# Interface mutations in a minibinder against the archaeal UPF0235 protein DWC01_06630

The starting design was a 75-residue minibinder that laid two helices across strands and loops of its target, the archaeal UPF0235 protein DWC01_06630.

Target sequence: MDLGRCLTSTLDGAVVLDVEVQPGSTRQGVTGYNKWRSRLCVAVRVEAKQGQANQALVHVLAAQFGIKVAQIEVSTGHRSKQKSLRITASTHTELLERMRVLVEAVQ

Starting binder sequence: NEELRELMRKAMNQMRNQRRKLRELIRDVEEGGISEEEAREQFMDIMELYREFMRKFRRQLIEILRKIIRERRNQ

In silico complex, binder last:
Amino acid sequence: MDLGRCLTSTLDGAVVLDVEVQPGSTRQGVTGYNKWRSRLCVAVRVEAKQGQANQALVHVLAAQFGIKVAQIEVSTGHRSKQKSLRITASTHTELLERMRVLVEAVQ
Amino acid sequence: NEELRELMRKAMNQMRNQRRKLRELIRDVEEGGISEEEAREQFMDIMELYREFMRKFRRQLIEILRKIIRERRNQ
């Protein structure tokens, strides 16, 4: 499983994380990895209305990665289940290792 | 030159990621799993990321090339 395909280092020093979001779930957090789309699967309890899913997504991932909410934002896909987040707090290596732990914990 | 090699590695990875997102969008359009409004929004996001990437890449590449030329003149 190549989790690194959902993480891309940018030229200005951030990391972009590609995700697939399931809103309206009974769960909140990382739920797995979609290897066919190379996206981390994340569930949020709120429904996909008026940006509430994006706000919940940011808070959930900030908590699970152990970073501040200000250090992560939705950069693309604001109205799509396929989203990307720009992360400025951690290196590619640190995020990849944390992601492995999170995915393994739910498999 | 290590600085140039690192820039090229990062640039190739960003280009690969952007191409994958575009192919994903095209597939979703062909399969009918996305509205026209959502497809337009995703396409505009991809194009803006590409424009920003190219601007930063050109600037950083030129700076590195100027350093290499300057170093050769000092030998």
């Amino acid at each position: 499983m190549d989790l690194g395909r959902c993480l891309t280092s940018t030229l200005d020093g951030a990391v972009v994380l590609d995700v697939e979001v399931q809103p309206g779930s009974t769960r909140q957090g990382v739920t797995g990895y979609n290897k066919w789309r190379s996206r981390l699967c994340v569930a949020v309890r709120v429904e996909a209305k008026q940006g509430q899913a994006n706000q919940a997504l940011v808070h959930v991932l900030a908590a699970q990665f152990g970073i501040k909410v200000a250090q992560i934002e939705v950069s693309t896909g604001h109205r799509s289940k396929q989203k990307s987040l720009r992360i400025t707090a951690s290196t590619h290596t640190e995020l990849l290792e944390r992601m492995r732990v999170l995915v393994e914990a739910v498999q | 030159n290590e600085e140039l090699r690192e820039l090229m590695r990062k640039a190739m990875n960003q280009m690969r990621n952007q191409r994958r997102k575009l192919r994903e969008l095209i597939r979703d359009v062909e399969e009918g799993g996305i509205s026209e409004e959502e497809a337009r929004e995703q396409f505009m996001d991809i194009m803006e990321l590409y424009r920003e990437f190219m601007r930063k890449f050109r600037r950083q590449l030129i700076e590195i090339l100027r350093k290499i030329i300057r170093e050769r003149r000092n030998q």

All structures and effects on binding described here were computed, and none was tested experimentally. Residues belong to the binder unless identified as the target's.

On helix 1, Asn17, Arg20 and Lys21 converged on target Asp18, while Glu24 and Asp28 formed salt bridges with target Arg37. Helix 2 presented Glu37 and Glu41 to target Arg79, Asp45 and Leu49 to target Thr76, and Phe53 and Phe57 to target Leu11.

## 1. Asn17Arg and Glu38Phe

The Asn17Arg/Glu38Phe variant scored far below the starting design, which remained the baseline. Asn17 had hydrogen-bonded to target Thr8 and Asp18, and Glu38 to target Ser80. The variant could not be placed reliably on the target. Arginine may have been too bulky for the asparagine's site, but neither mutation was tested alone.

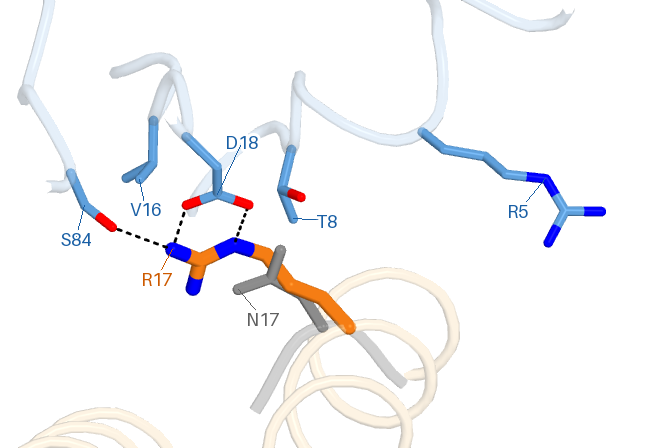
Asn17Arg near target Thr8, Val16 and Asp18, with the old side chain in gray, the new one in orange and target residues in blue. Here and below, any dashes link polar atoms that lie close in one sampled model; the text follows the consensus of the predictions, so the two can differ.

## 2. Glu24Val and Glu37Tyr

Glu24Val with Glu37Tyr came out behind in the prediction. Val24 still touched target Arg37 but lacked the salt bridges to target Arg37 and Arg39, and Tyr37 replaced a salt bridge to target Arg79 with a hydrogen bond. Gln14 also lost its contacts with target Thr10 and Leu11, so the cost may have extended beyond charge pairing.

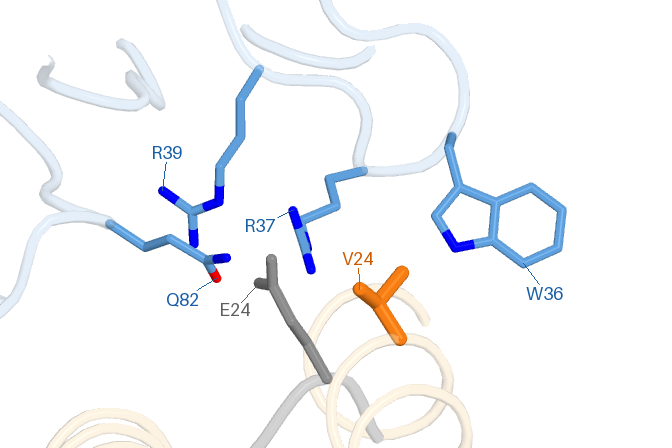
Glu24Val beside target Trp36, Arg37 and Arg39.

## 3. Gln42Asp and Lys56His

Together, Gln42Asp and Lys56His were computed to be favorable, and both entered the baseline. On helix 2, Asp42 gave up the glutamine's hydrogen bond to target Ser80, while His56 stayed against target Asp12 without the lysine's salt bridge. Leu7 gained contact with target Leu11, which may have helped, but the contacts at the mutated positions did not explain the improvement.

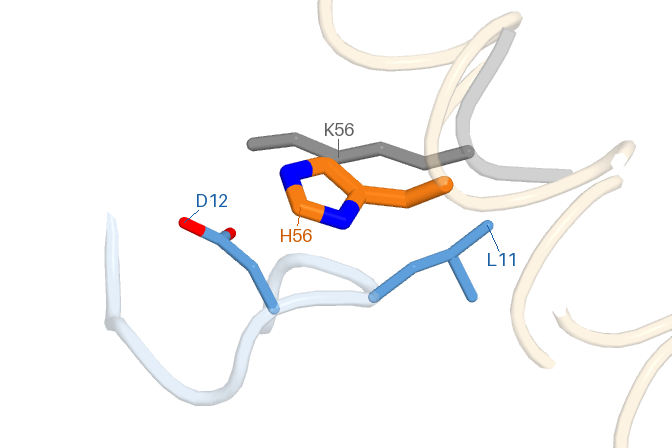
Lys56His with target Leu11 and Asp12.

## 4. Arg27Ala and Glu38Gln

Combining Arg27Ala and Glu38Gln gave a variant that scored below the new baseline. Position 27 had no persistent target contact in either model. Glu38 had only grazed target Arg79 and Ser80, whereas Gln38 rested against that serine. These small differences offered no clear reason for the decline.

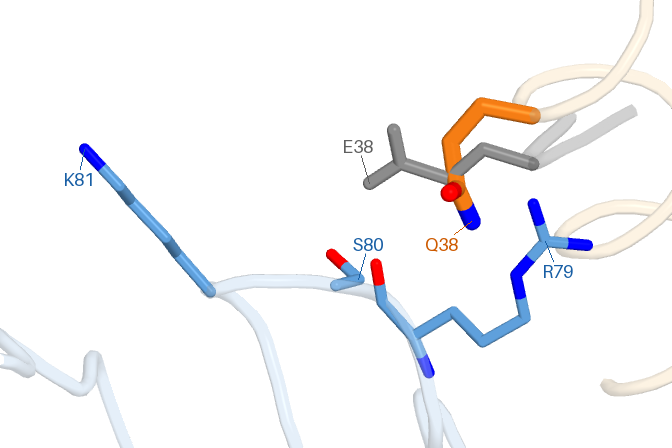
Glu38Gln next to target Arg79, Ser80 and Lys81.

## 5. Asp45Ser and His56Asn

Asp45Ser and His56Asn were computed to be strongly unfavorable as a pair. Asp45 had lain against target Thr76 and hydrogen-bonded to the backbone of target Gly77, but the shorter serine scarcely reached either. Asn56 contacted target Leu11, where the histidine had met target Asp12. Helix 2 may thus have loosened at separate sites.

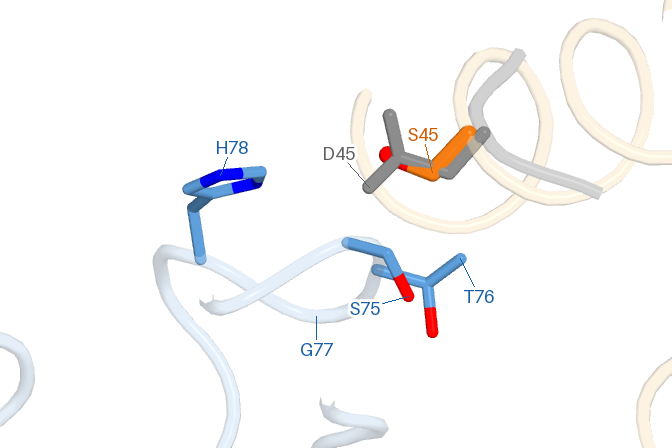
Asp45Ser alongside target Ser75, Thr76, Gly77 and His78.

## 6. Gln14Glu and Leu49Val

The variant carrying Gln14Glu and Leu49Val came out ahead in the prediction and became the baseline. Glu14 preserved the contact with target Thr10 and the hydrogen bond to the backbone of target Leu11, and Val49 remained on target Thr76. Asp45 gained a hydrogen bond to the backbone of target His78. The smaller valine may have let helix 2 settle closer to that loop, although its contribution was not isolated.

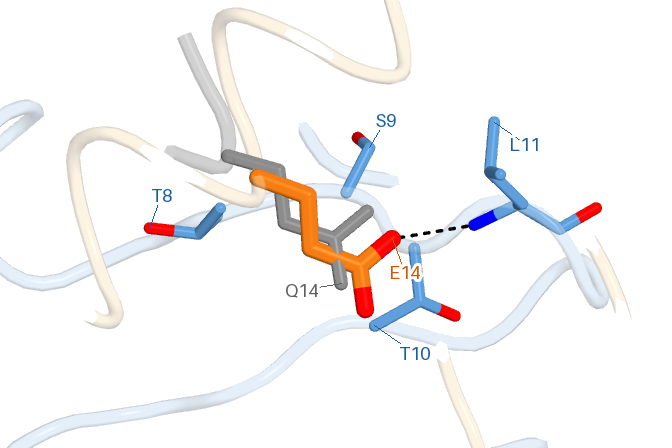
Gln14Glu facing target Thr8, Ser9, Thr10 and Leu11.

## 7. Asn13Tyr and Glu14Ile

With Asn13Tyr and Glu14Ile, the design scored far below the baseline. Asn13 had only brushed target Thr8, while Glu14 had bonded to the backbone of target Leu11. No dependable model of the complex emerged. An isoleucine side chain cannot supply that hydrogen bond, though the bulk of tyrosine could also have been responsible.

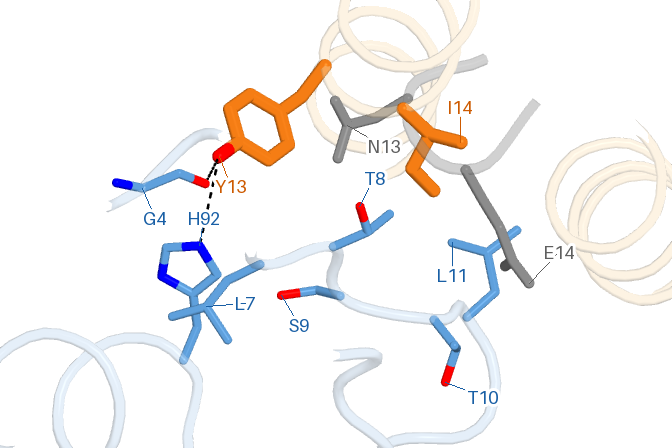
Asn13Tyr and Glu14Ile near target Thr8, Thr10 and Leu11.

## 8. Asp28Tyr and Val49Asn

Asp28Tyr plus Val49Asn fell far behind in the prediction. The mutations removed the charge that had paired with target Arg37 and put a polar amide where valine had met target Thr76. Either could have been disruptive, but the variant's placement was too uncertain to show new contacts.

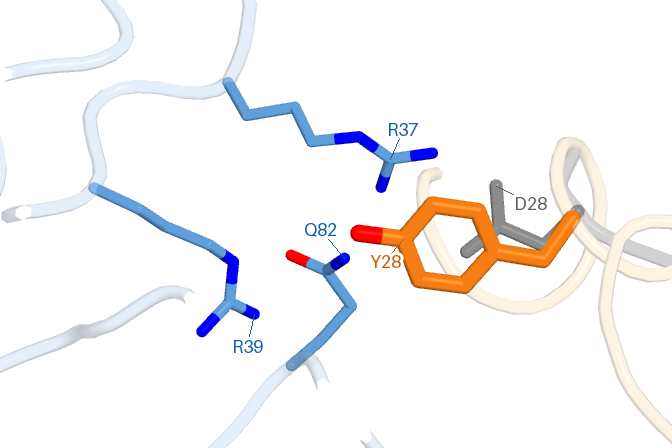
Asp28Tyr overlaid on the baseline pose, with target Arg37, Arg39 and Gln82.

## 9. Glu24Gln and Glu38Leu

The Glu24Gln/Glu38Leu variant scored about level with the baseline and was not carried forward. Gln24 stayed against target Arg37 without the former salt bridges, and Leu38 made fuller contact with target Arg79. Asn17 lost its hydrogen bond to target Asp18, and Val49 its contact with target Thr76. Either the charge at position 24 was dispensable or new packing offset the losses.

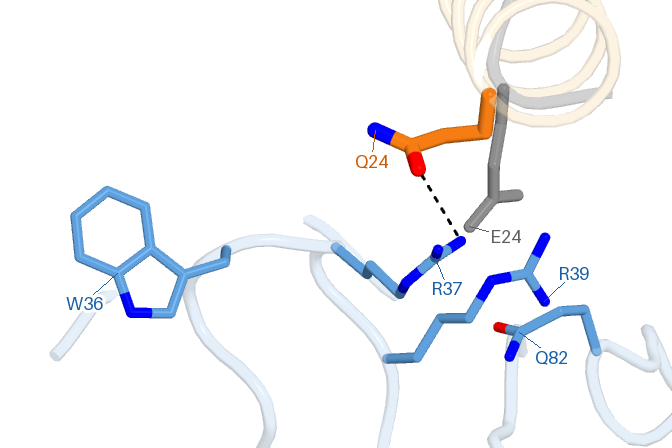
Glu24Gln with target Trp36, Arg37 and Arg39.

## 10. Glu24Trp and Glu41Tyr

Glu24Trp and Glu41Tyr were computed to be roughly neutral together, leaving the baseline unchanged. Trp24 lay against target Trp36 and Arg37, and Tyr41 against target Arg79. The glutamates' salt bridges disappeared, as did the bond from Asn17 to target Asp18. Aromatic rings can pack well along arginine side chains, which may have compensated.

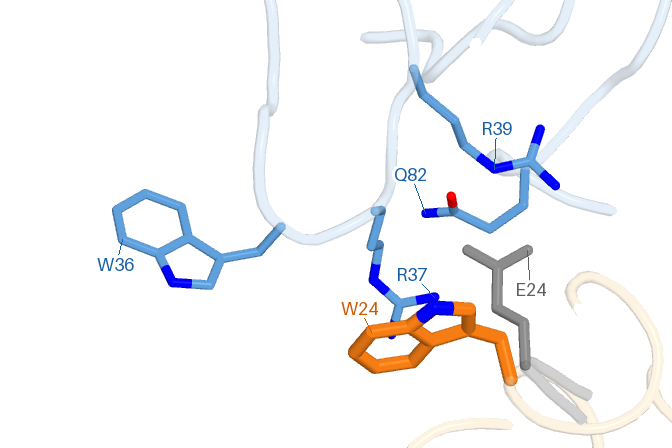
Glu24Trp near target Trp36, Arg37 and Arg39.

## 11. Asp28Leu and Asp42Glu

Pairing Asp28Leu with Asp42Glu put the design far behind in the prediction. The longer Glu42 hydrogen-bonded to the backbone of target Gly77 and His78, which Asp42 had hardly reached. However, Leu28 made no lasting contact, target Arg37 lost its salt bridges to positions 24 and 28, and Asp45 no longer rested on target Thr76. The new bonds apparently could not make up for these losses.

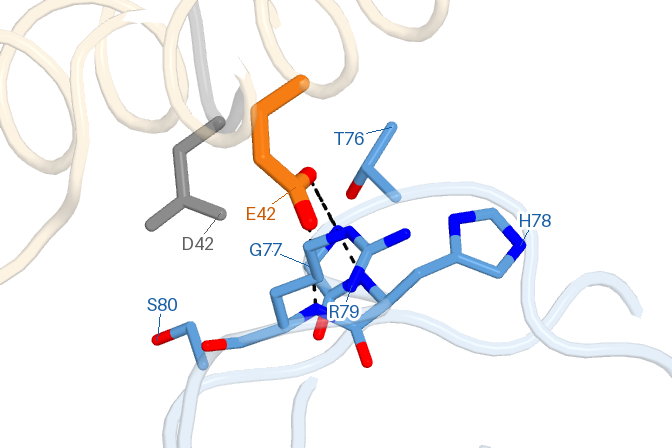
Asp42Glu beside target Gly77, His78 and Ser80.

## 12. Lys10Ile and Asn13Gly

Lys10Ile with Asn13Gly scored above the baseline, and both mutations were carried forward. On helix 1, Ile10 settled against target Thr10 and Leu11, where lysine had only skimmed the leucine. Position 13 remained in marginal contact with target Thr8. Better nonpolar coverage of target Leu11 was a plausible explanation, though a contribution from glycine could not be excluded.

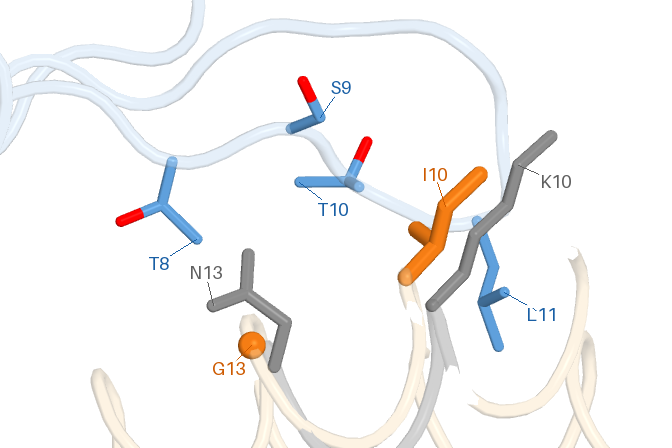
Lys10Ile and Asn13Gly facing target Thr8, Thr10 and Leu11.

## 13. Asp45Ala and Glu52Arg

The combination of Asp45Ala and Glu52Arg was computed to be unfavorable. Ala45 retained contact with target Thr76 but lost the hydrogen bonds to target Gly77 and His78. Glu52 had made no regular contact, whereas Arg52 lay against the similarly charged target Arg86. Both the missing bonds and charge repulsion could have contributed.

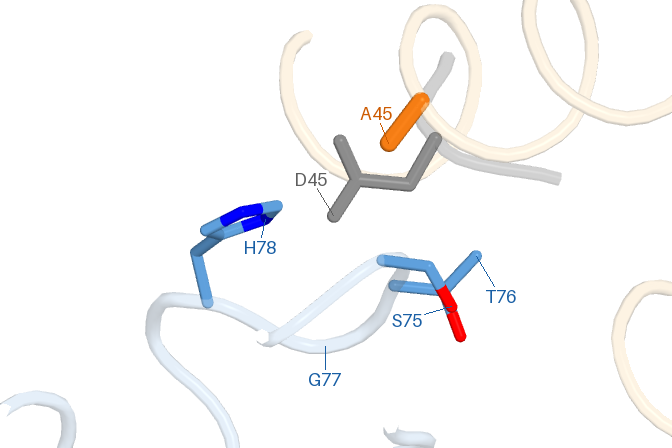
Asp45Ala with target Thr76, Gly77 and His78.

## 14. Asn17His and His56Asn

Asn17His and His56Asn together scored far below the baseline. His17 touched target Thr8, Val16 and Asp18 and still hydrogen-bonded to the aspartate, but no longer to the threonine. Asn56 kept contact with target Leu11 and lost target Asp12, as in variant 5. Glu24 also disengaged from target Arg37, suggesting that the disturbance had spread along helix 1.

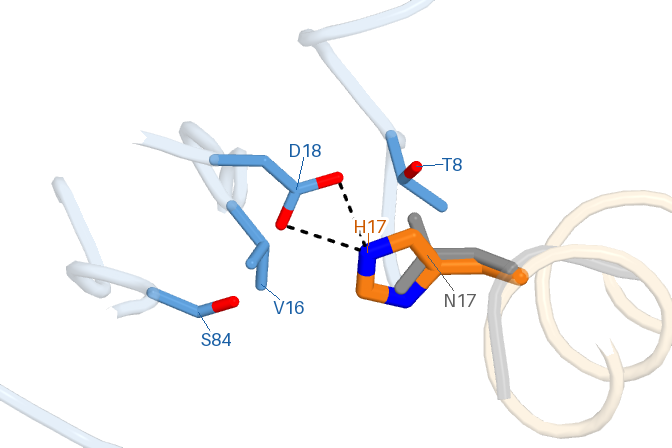
Asn17His among target Thr8, Val16, Asp18 and Ser84.

## 15. Asn17His and Glu24Asp

Asn17His combined with Glu24Asp came out far behind in the prediction. His17 again traded the hydrogen bond to target Thr8 for broader packing. Asp24 kept the negative charge but, presumably because it was shorter, formed no salt bridges and only grazed target Arg39. As in variant 14, Asp45 lost its bond to the backbone of target His78.

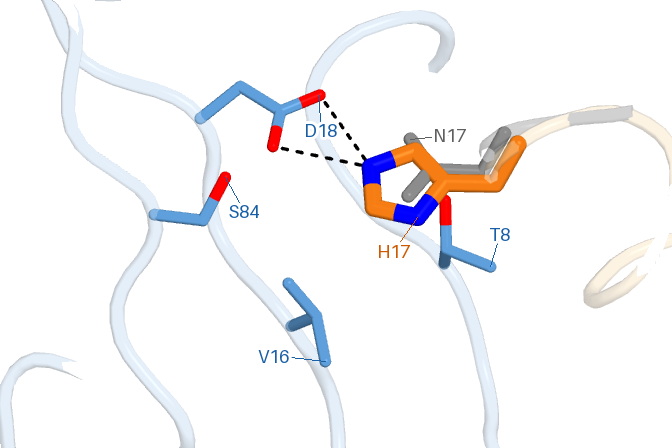
Asn17His beside target Thr8, Val16 and Asp18.

## 16. Asn17His and Glu52Arg

The Asn17His/Glu52Arg variant scored below the baseline. The hydrogen bond from position 17 to target Thr8 was again absent, Arg52 approached the positive charge of target Arg86, and Glu24 parted from target Arg37. Histidine had now fared poorly with three different partner mutations, which suggested that the compact asparagine suited these strands better.

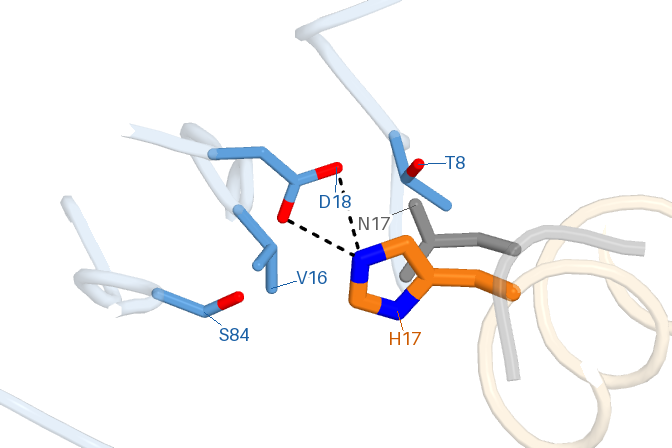
Target Thr8, Val16, Asp18 and Ser84 around the binder's Asn17His mutation.

## 17. Asp45Ala and Arg73Leu

Asp45Ala with Arg73Leu came out behind in the prediction. Position 73 had no sustained target contact before or after. Ala45 again stayed on target Thr76 without bonding to target Gly77 or His78. This pointed more directly to the value of the aspartate's hydrogen bonds, although an indirect effect of Leu73 remained possible.

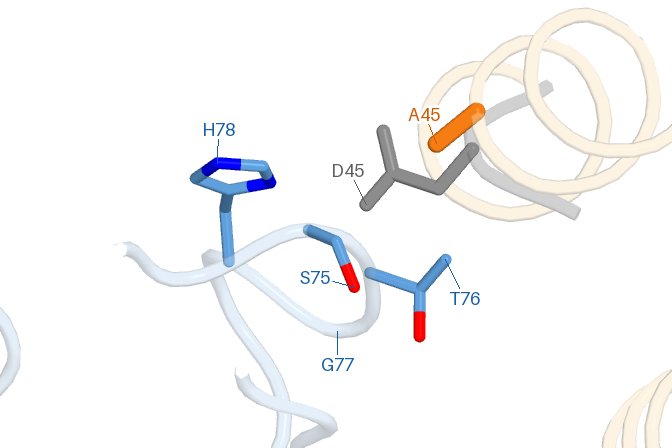
Asp45Ala near target Ser75, Thr76, Gly77 and His78.

## 18. Lys21Arg and Phe53Leu

Lys21Arg and Phe53Leu were jointly computed to be highly unfavorable. Lys21 had formed a salt bridge with target Asp18 and a hydrogen bond with target Ser84, while Phe53 had leaned on target Leu11. The variant found no convincing position on the target. Because charge and nonpolar character were conserved, side-chain shape probably mattered at one or both sites.

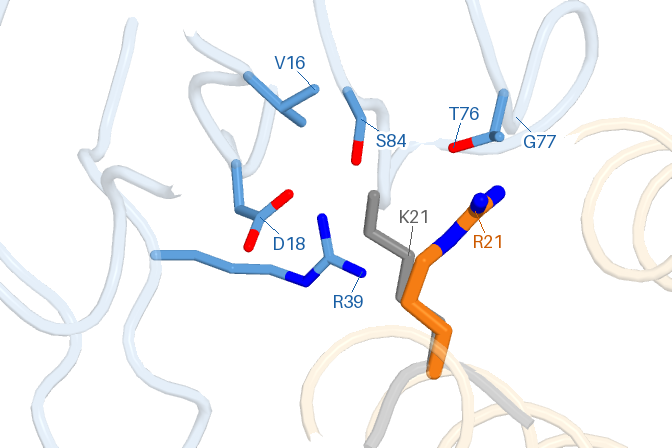
Lys21Arg superimposed on the baseline pose, with target Val16, Asp18 and Ser84.

## 19. Ala11Tyr and Ile46Ser

The variant with Ala11Tyr and Ile46Ser scored far below the baseline. Ala11 had sat against target Leu11, and Ile46 had made only glancing contact with target Thr76. The new complex could not be modeled with confidence. Tyrosine may have overfilled the space beside the target leucine, or serine may have weakened packing within the binder.

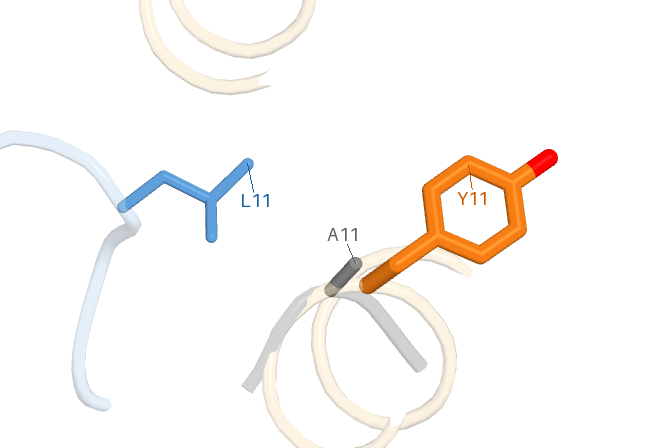
Ala11Tyr placed on the baseline pose beside target Leu11.

## The final design and the target's preferences

Variant 12 was the best design overall and scored far above the start, with a confidently predicted interface. It carried Lys10Ile, Asn13Gly, Gln14Glu, Gln42Asp, Leu49Val and Lys56His.

Final binder sequence: NEELRELMRIAMGEMRNQRRKLRELIRDVEEGGISEEEAREDFMDIMEVYREFMRHFRRQLIEILRKIIRERRNQ

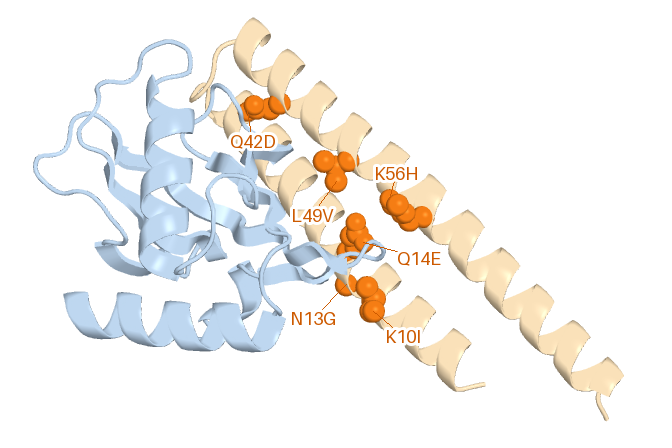
The whole final complex, with the target in pale blue, the binder in pale orange and side chains that differ from the start as orange spheres.

Because mutations were always paired, preferences at individual positions remained inferences. The predictions favored a largely nonpolar enclosure for target Leu11, formed by Leu7, Ile10, a small Ala11, Phe53 and Phe57. At its edge, Glu14 and Gln60 bonded to the target backbone, and His56 reached target Asp12. On the target's strands, the predictions favored a compact polar Asn17 bridging target Thr8 and Asp18, with the positive Arg20 and Lys21 also engaging that aspartate. On helix 2, they favored Asp45 bonded to target Gly77 and His78, with a small nonpolar Val49 on target Thr76.

Acidic residues faced target Arg37, Arg39 and Arg79, although neutral or aromatic replacements that maintained packing were tolerated at positions 24, 38 and 41 in some combinations. The predictions disfavored variants that enlarged positions 11 or 17, removed Asp28 or Asp45, introduced Asn56, or placed arginine at position 52 beside target Arg86. They also argued for caution with a nonpolar residue at position 14, a polar one at position 49, and even conservative changes to Lys21 and Phe53.